# Substitutions in a minibinder against Aliarcobacter DNA topoisomerase I

This site mixes hydrophobic side chains with charged residues and exposed backbone, so a binder has to cover nonpolar surface while leaving polar groups with partners or with water. The target is DNA topoisomerase I from Aliarcobacter, possibly a single domain of it, and the binder is a largely helical protein of 91 residues.

Target sequence: MKCPLCKEHDLEIRTSKSGAKTLACSDYKPMLADDEDSNSWQNFGDCEFRIPFKTKLYNLDLEEVKALMRGDEVDKKELTIKLNLENKFFTDINFKNKEKFDI

Starting binder sequence: SLADIIDMARLRMLDRRLDALNARMRQLLALKKAGVDVKRIKREIRITDRQWNMTNMMMPQTWARILQRDEDKAAREGGGIGAEYTKQTHN

In silico complex, binder last:
């Protein structure tokens, strides 16, 4: 599956030592900066695209992440999630039934 | 964390405020249709609209803080996106 942001590299699932999963562009390469006096992370690749499977706001399984990548809206109990490539976290999260003035 | 607890509570409060502003707007529109004090009611509609936009704008700001803290925690623990990982390819 090609990255939707750069359209040049493949997406991959990264699993941390703690078991946390992230869908990331293969050219998203965050590493600690080479100055040991800061906790700064720097991306050494040319793409910023990544979506964690689980945050404090949501928890997605693989099929839900695939749906998100197709451009589908993922429907959770209290909120919906949709891909947004212009957002820092690449998602729009909306609480259900919160249309302006509901008229 | 305490910050997460506070921000999750803020999201719930903002959500409830949007509900209250929607209810207030419905009430104002009913009064306007009934011809009650139309000039004042139109002013209150503008104020309510502005309040809704301001409240709604705080939602993504609040969530951005939650998501940023999640990402920072993952980095500090060495288990996040920029640390060690096991690559898996699907499709």
């Amino acid at each position: 599956m090609k990255c939707p942001l750069c359209k040049e590299h493949d997406l991959e699932i990264r699993t941390s030592k703690s078991g946390a999963k992230t869908l990331a562009c293969s050219d998203y390469k965050p590493m600690l900066a080479d100055d040991e006096d800061s906790n700064s992370w720097q991306n050494f690749g040319d793409c910023e695209f990544r979506i964690p499977f689980k945050t404090k706001l949501y928890n997605l399984d693989l099929e839900e992440v695939k749906a998100l990548m197709r451009g589908d809206e993922v429907d959770k109990k209290e909120l919906t999630i949709k891909l947004n490539l212009e957002n820092k976290f690449f998602t729009d999260i909306n609480f259900k039934n919160k249309e302006k003035f509901d008229i | 964390s305490l910050a997460d607890i506070i921000d999750m509570a803020r999201l719930r409060m903002l959500d409830r405020r949007l509900d209250a502003l929607n209810a207030r707007m419905r009430q104002l529109l009913a009064l306007k249709k009934a011809g009650v004090d139309v000039k004042r009611i139109k002013r209150e509609i503008r104020i309510t609209d502005r309040q809704w936009n301001m409240t709604n704008m705080m939602m993504p700001q609040t969530w951005a803080r939650i998501l940023q803290r999640d990402e920072d925690k993952a980095a500090r623990e060495g288990g996040g996106i920029g640390a060690e990982y096991t690559k898996q390819t699907h499709n």

All structures and binding outcomes here come from computation, not from experiment. Each mutant is made from, and compared with, the parent sequence, meaning the best design up to that point. Substitutions are always in the binder, and target residues are marked as such.

## Glu71Tyr and His90Phe

Glu71, in the second helix, forms a salt bridge with target Arg50, while His90, in the tail, only grazes target Ile13 and Leu62. With both replaced, predicted affinity is far higher, and this mutant becomes the parent sequence.

Phe90 settles among target Met1, Leu11, Glu12, Ile13, Leu23, Leu62, Val65, Lys66 and Met69, pairing its backbone with the first two. Tyr71 lies against target Arg50, Pro52 and Phe89 and hydrogen-bonds to the Phe89 backbone. Filling a mostly hydrophobic pocket probably helps, but the two substitutions' shares cannot be separated.

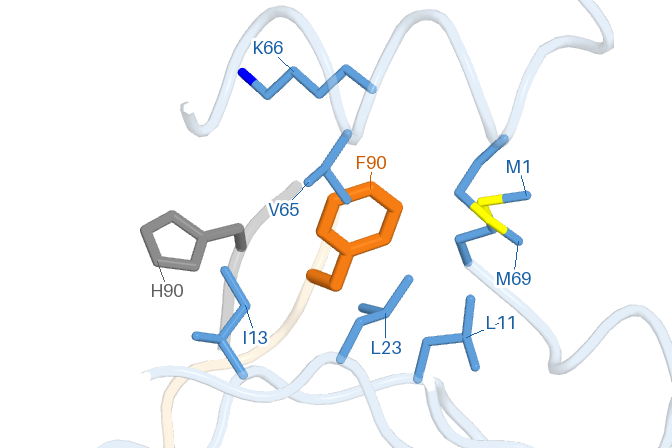
His90Phe beside target Leu11, Ile13, Leu23, Val65 and Met69, with the old side chain gray, the new one orange and target residues blue. Throughout, dashed lines are the polar contacts of just the one model drawn; the description keeps to bonds found in a majority of the models.

## Ala75Leu and Thr86Tyr

Ala75, in the second helix, touches target Pro30, and Thr86, in the binder's strand, pairs with the backbone of target Thr15. The mutant scores level with the parent sequence and is set aside. Leu75 also reaches target Trp41, but binder Arg76 loses that contact. Tyr86 keeps the pairing, which needs no particular side chain.

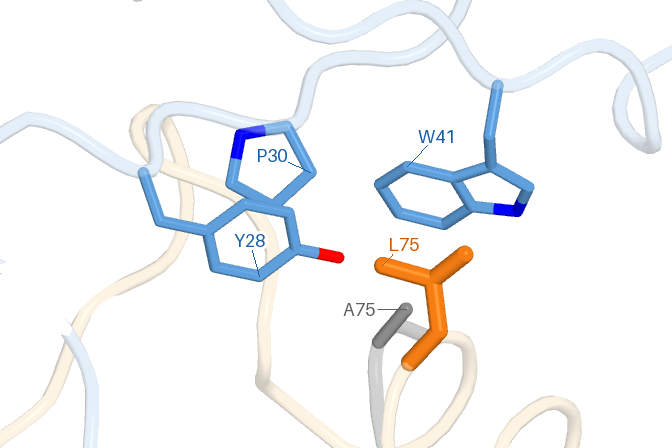
Ala75Leu with target Tyr28, Pro30 and Trp41.

## Ala74Tyr and Gly80Ile

Helical Ala74 rests against target Pro52, and loop residue Gly80 skims target Pro30. Predicted affinity hardly moves, so neither substitution is kept. Tyr74 contacts target Ala20 instead, and Ile80 remains at the margin, suggesting that the added bulk buries little extra surface.

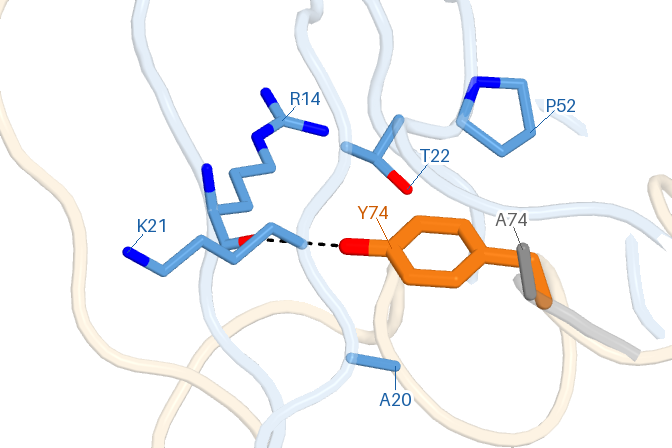
Ala74Tyr with target Ala20, Thr22 and Pro52.

## Trp63Val

Trp63, in the second helix, lies against target Leu57 and Phe89. Valine is predicted to improve binding and is carried forward.

Val63 retains target Leu57 and meets Phe95 in place of Phe89, while binder Asp72 gains a hydrogen bond to target Trp41. A compact side chain may fit this hydrophobic surface more easily than an indole ring.

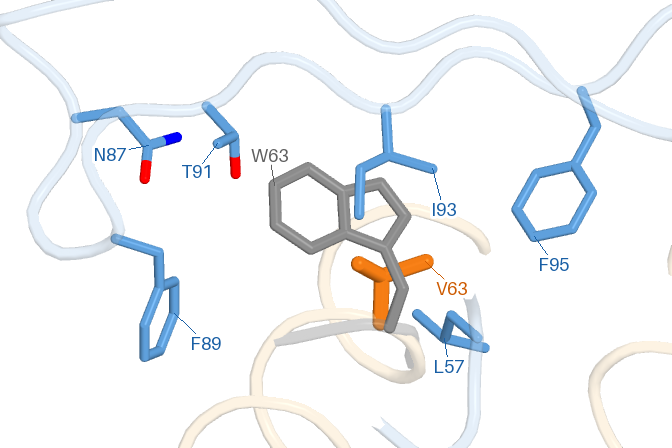
Trp63Val with target Leu57, Phe89, Ile93 and Phe95.

## Asp4Tyr and Gln68Leu

Asp4, in the first helix, makes a salt bridge with target Lys56. Gln68, in the second, hydrogen-bonds to target Lys88 and touches Phe89. The modelled interface deteriorates, and the parent sequence stands.

Tyr4 and Leu68 still touch target Lys56 and Phe89, respectively, but both polar links disappear, as does the salt bridge from binder Asp70 to target Lys56. Depriving these lysines of partners is the likely cost, although either substitution could be responsible.

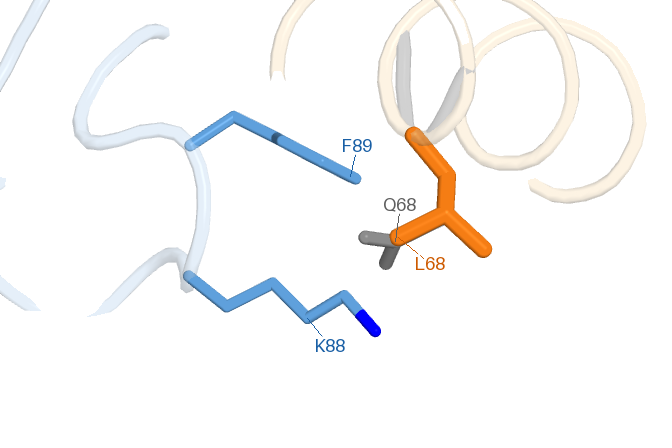
Gln68Leu with target Lys88 and Phe89.

## Gln88Glu

Gln88, in the strand, pairs with the backbone of target Ile13. Predicted affinity is about the same with glutamate, which is not adopted. Glu88 adds some packing against that isoleucine and preserves the pairing, but its charge finds no partner.

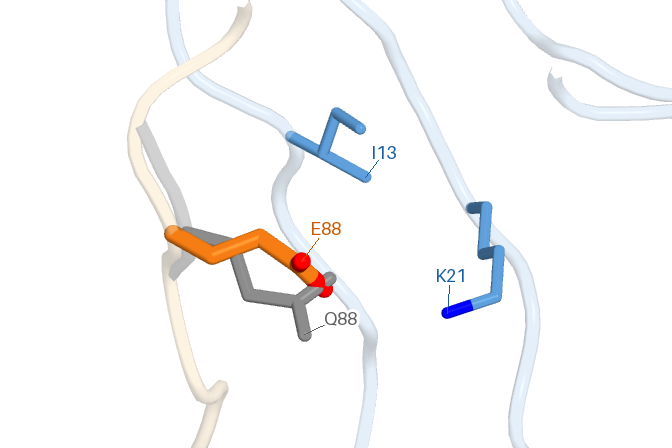
Gln88Glu with target Ile13 and Lys21.

## Arg76Val

Late in the second helix, Arg76 touches target Leu32 and Ser38 and hydrogen-bonds to Asn39 and the Ser38 backbone. The mutant scores alongside the parent sequence, so arginine stays. Val76 gives up those bonds and sits against target Leu32 and Trp41, perhaps an even trade of polar for nonpolar contact.

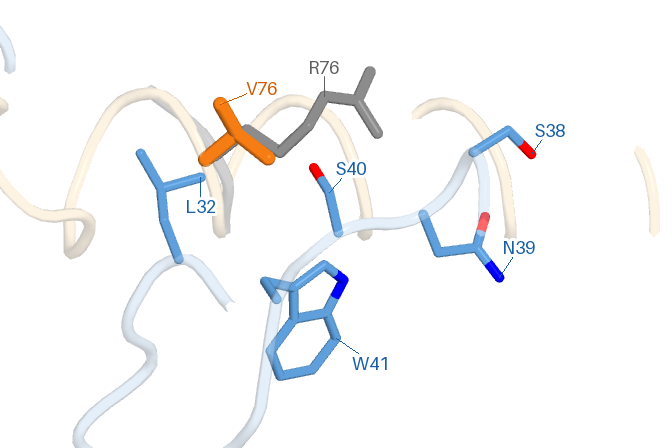
Arg76Val with target Leu32, Ser38, Asn39 and Trp41.

## Asp15Leu and Trp52Ile

Asp15, in the first helix, scarcely reaches target Lys96, and Trp52, in the second, leans on target Lys100. Predicted affinity rises, and both substitutions enter the parent sequence.

Leu15 covers target Phe95 and makes a backbone hydrogen bond to Asn97, while Ile52 meets target Phe101. Binder Asp19 and Asn22 gain hydrogen bonds to target Asn97, though binder Asp49 loses its salt bridge with target Lys100. Better packing on the two aromatic rings plausibly outweighs the losses, but neither substitution is tested alone.

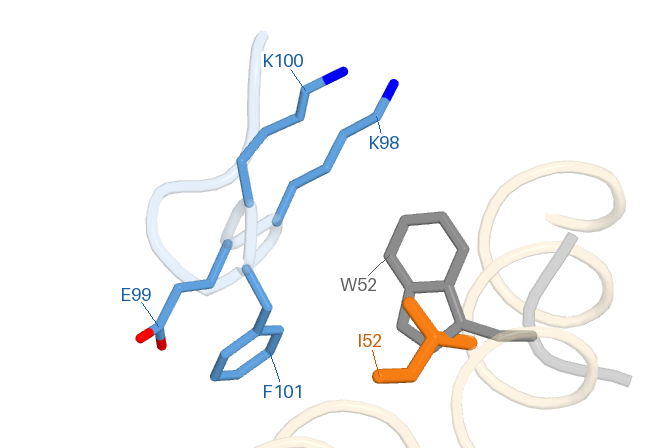
Trp52Ile with target Lys98, Glu99, Lys100 and Phe101.

## Leu29Tyr and Gly79Val

Leu29, in the first helix, contacts target Phe101, and loop residue Gly79 brushes target Pro30, Met31 and Leu32. The modelled interface is comparable, and the pair is dropped. Tyr29 adds a hydrogen bond to the target Asp102 backbone, and Val79 firms up the glycine's contacts. Losses elsewhere, at target Ile103 and Lys17, may cancel these gains.

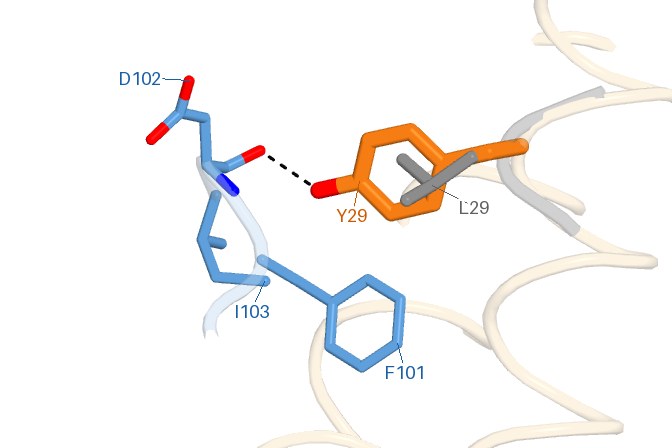
Leu29Tyr with target Phe101, Asp102 and Ile103.

## Met25Leu and Asn91Asp

Met25, in the first helix, spans target Phe101 and Ile103, while terminal Asn91 hardly meets target Met1. Predicted binding holds steady, and the parent sequence is retained. Leu25 keeps only target Phe101, and Asp91 stays peripheral, so the methionine's extra reach seems dispensable.

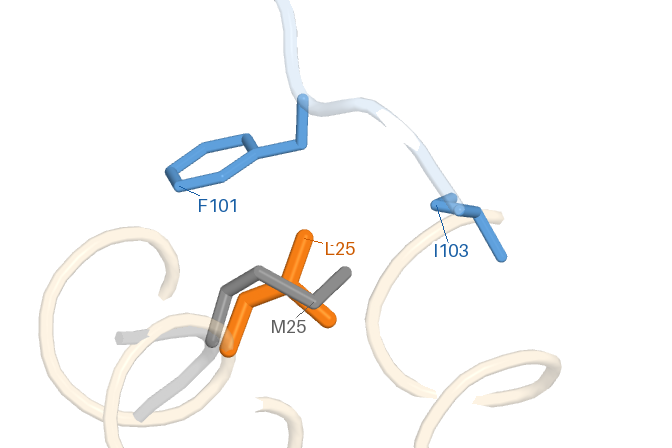
Met25Leu with target Phe101 and Ile103.

## Ile81Pro

Loop residue Ile81 has no lasting contact with the target in the parent sequence. Proline leaves predicted affinity essentially unchanged and is not kept. It makes no steady contact either, which probably explains the tolerance.

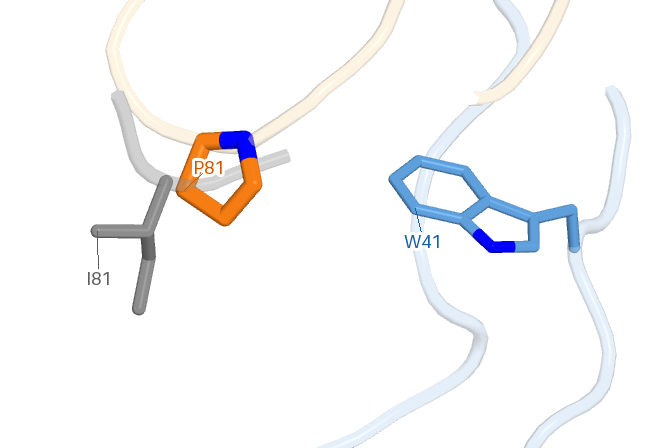
Ile81Pro with target Trp41.

## Ala64Ser and Gln88Glu

Ala64, in the second helix, sits against target Phe89, and Gln88 pairs with target Ile13. This mutant scores much like the parent sequence, which stays. Ser64 largely loses the ring contact, while Glu88 again packs against the isoleucine. Since Gln88Glu alone is neutral, the serine appears to cost little.

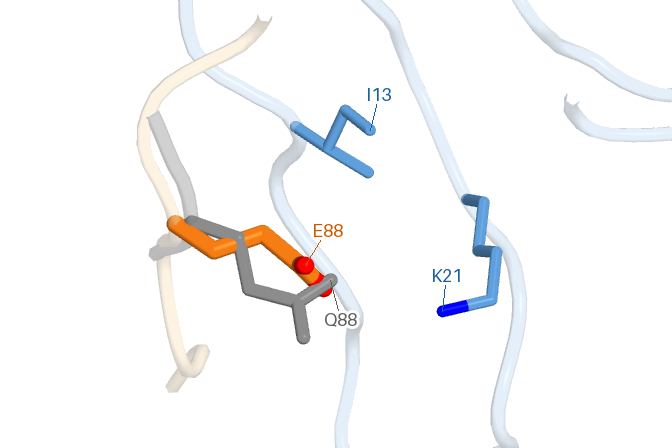
Gln88Glu with target Ile13 and Lys21.

## Gln68Asn and Asn91Met

Gln68 engages target Lys88 and Phe89, and Asn91 lies at the fringe of target Met1. No real change in binding is predicted, and neither substitution is retained. Met91 remains marginal, while Asn68 preserves both contacts, including the hydrogen bond that leucine could not make. A shorter amide apparently suffices.

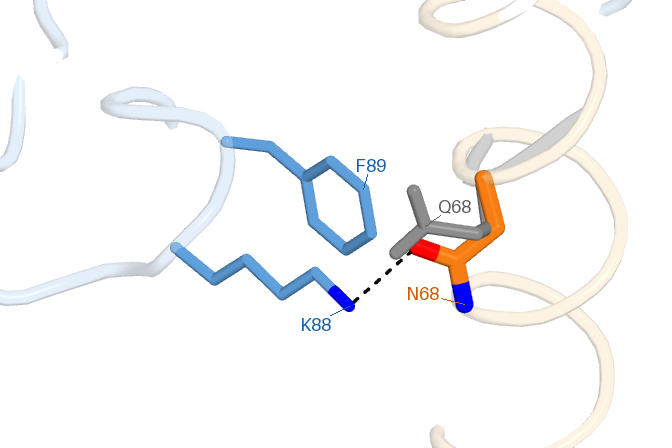
Gln68Asn with target Lys88 and Phe89.

## Arg12Glu and Ala64Ile

Arg12, in the first helix, has no consistent target partner, and Ala64 touches target Phe89. Predicted affinity is similar, leaving the parent sequence in place. Ile64 meets the same ring and nothing more. Binder Glu12 comes near the like-charged target Glu78, with no evident net penalty.

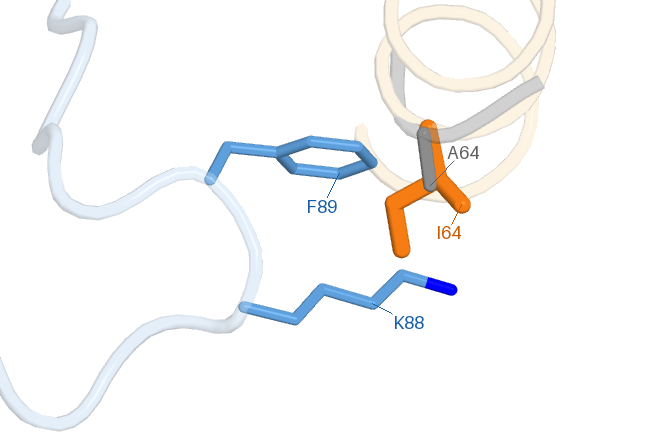
Ala64Ile with target Lys88 and Phe89.

## Lys87Arg

Lys87, in the strand, lies along target Glu12. The modelled interface neither improves nor deteriorates, so lysine remains. Arginine offers the same charge and contact, which likely makes the two interchangeable here.

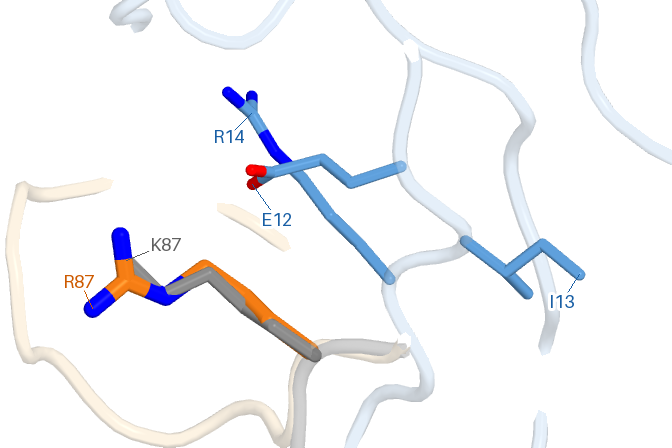
Lys87Arg with target Glu12, Ile13 and Arg14.

## Asp49Tyr and Gly78Ser

In the second helix, Asp49 contacts target Ile103 and Gly78 just reaches target Pro30. The mutant roughly ties with the parent sequence and goes no further. Tyr49 keeps the same partner, and Ser78 meets target Ser16, an addition that may be too small to matter.

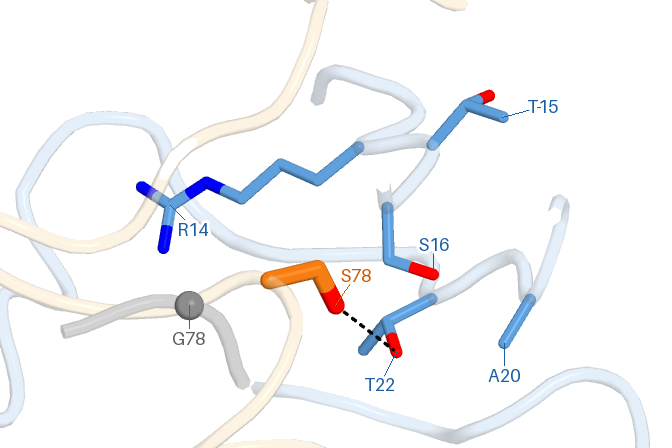
Gly78Ser with target Arg14, Ser16 and Thr22.

## Glu84Trp

Loop residue Glu84 forms a salt bridge with target Lys17. Tryptophan has little effect on predicted affinity and is not carried forward. A hydrogen bond between the two residues' backbones replaces the salt bridge, possibly compensating for it.

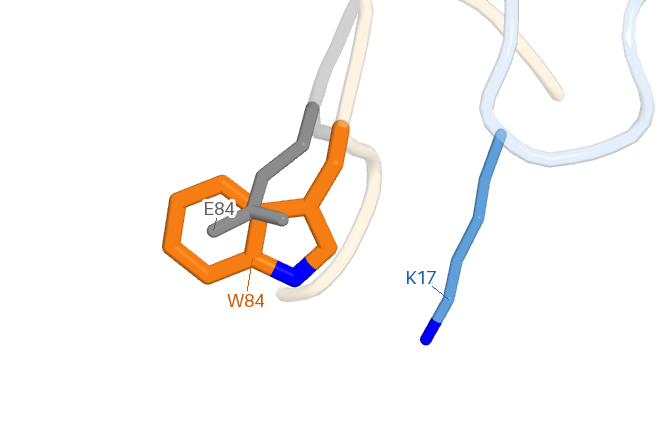
Glu84Trp with target Lys17.

## Asn22Gln

Asn22, in the first helix, hydrogen-bonds to the target Asn97 backbone and touches Phe101. Predicted binding stays about level, and asparagine is kept. Gln22 holds both contacts and also bonds to the backbone of target Glu99. The contacts do not explain why this brings no gain.

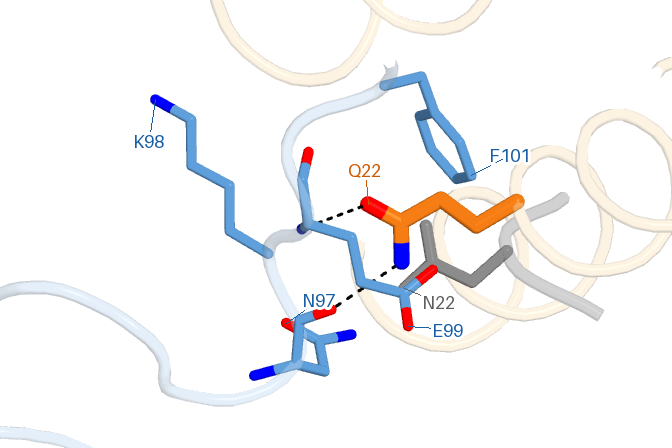
Asn22Gln with target Asn97, Glu99 and Phe101.

## Asn56Asp and Ala75Gly

In the second helix, Asn56 rests on target Lys98, and Ala75 on target Pro30 and Trp41. The mutant scores on a par with the parent sequence and is not adopted. Both new residues make only faint contact, but fresh packing by binder Tyr71, Ala74 and Arg76 may make up the difference.

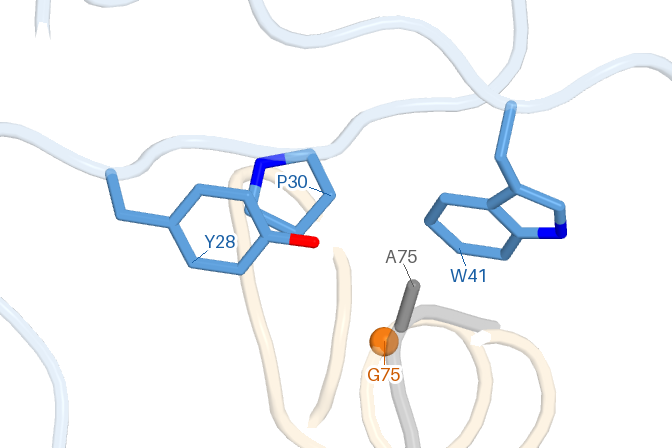
Ala75Gly with target Tyr28, Pro30 and Trp41.

## Asp15Leu, Trp52Ile, Trp63Val, Glu71Tyr and His90Phe together

The best design in the series carries these five substitutions, and its predicted affinity is far higher than that of the start. Its interface is modelled with confidence.

Final binder sequence: SLADIIDMARLRMLLRRLDALNARMRQLLALKKAGVDVKRIKREIRITDRQINMTNMMMPQTVARILQRDYDKAAREGGGIGAEYTKQTFN

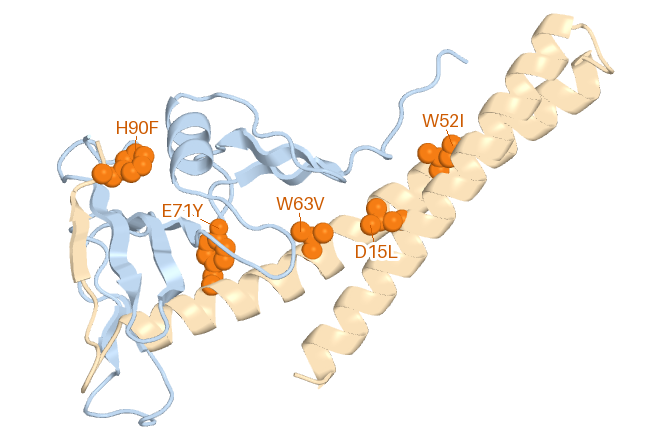
The final complex, with the target pale blue, the binder pale orange and side chains that differ from the start as orange spheres.

## What this target wants from a binder

The predictions favor aromatic residues at binder positions 90 and 71, assessed as a pair: phenylalanine in the pocket around target Leu11, Ile13 and Val65, and tyrosine against target Pro52 and Phe89. Around target Phe95 and Phe101, they favor aliphatic side chains, namely valine at 63 and the combination of leucine at 15 with isoleucine at 52. Binder Met8, Ile66 and Leu67, never varied, cover target Leu57.

The favored design also keeps polar partners for the target's lysines: aspartates at 4 and 70 for Lys56, and an amide at 68 for Lys88. Binder positions 86 and 88 pair with a target strand through the backbone and tolerate the side chains tried.

The models argue against tryptophan at 63 and against replacing the polar residues at 4 and 68 together with hydrophobic ones. They give no reason to add bulk at positions 74, 75, 79, 80 or 84, where mutants with larger side chains leave predicted affinity about where it was.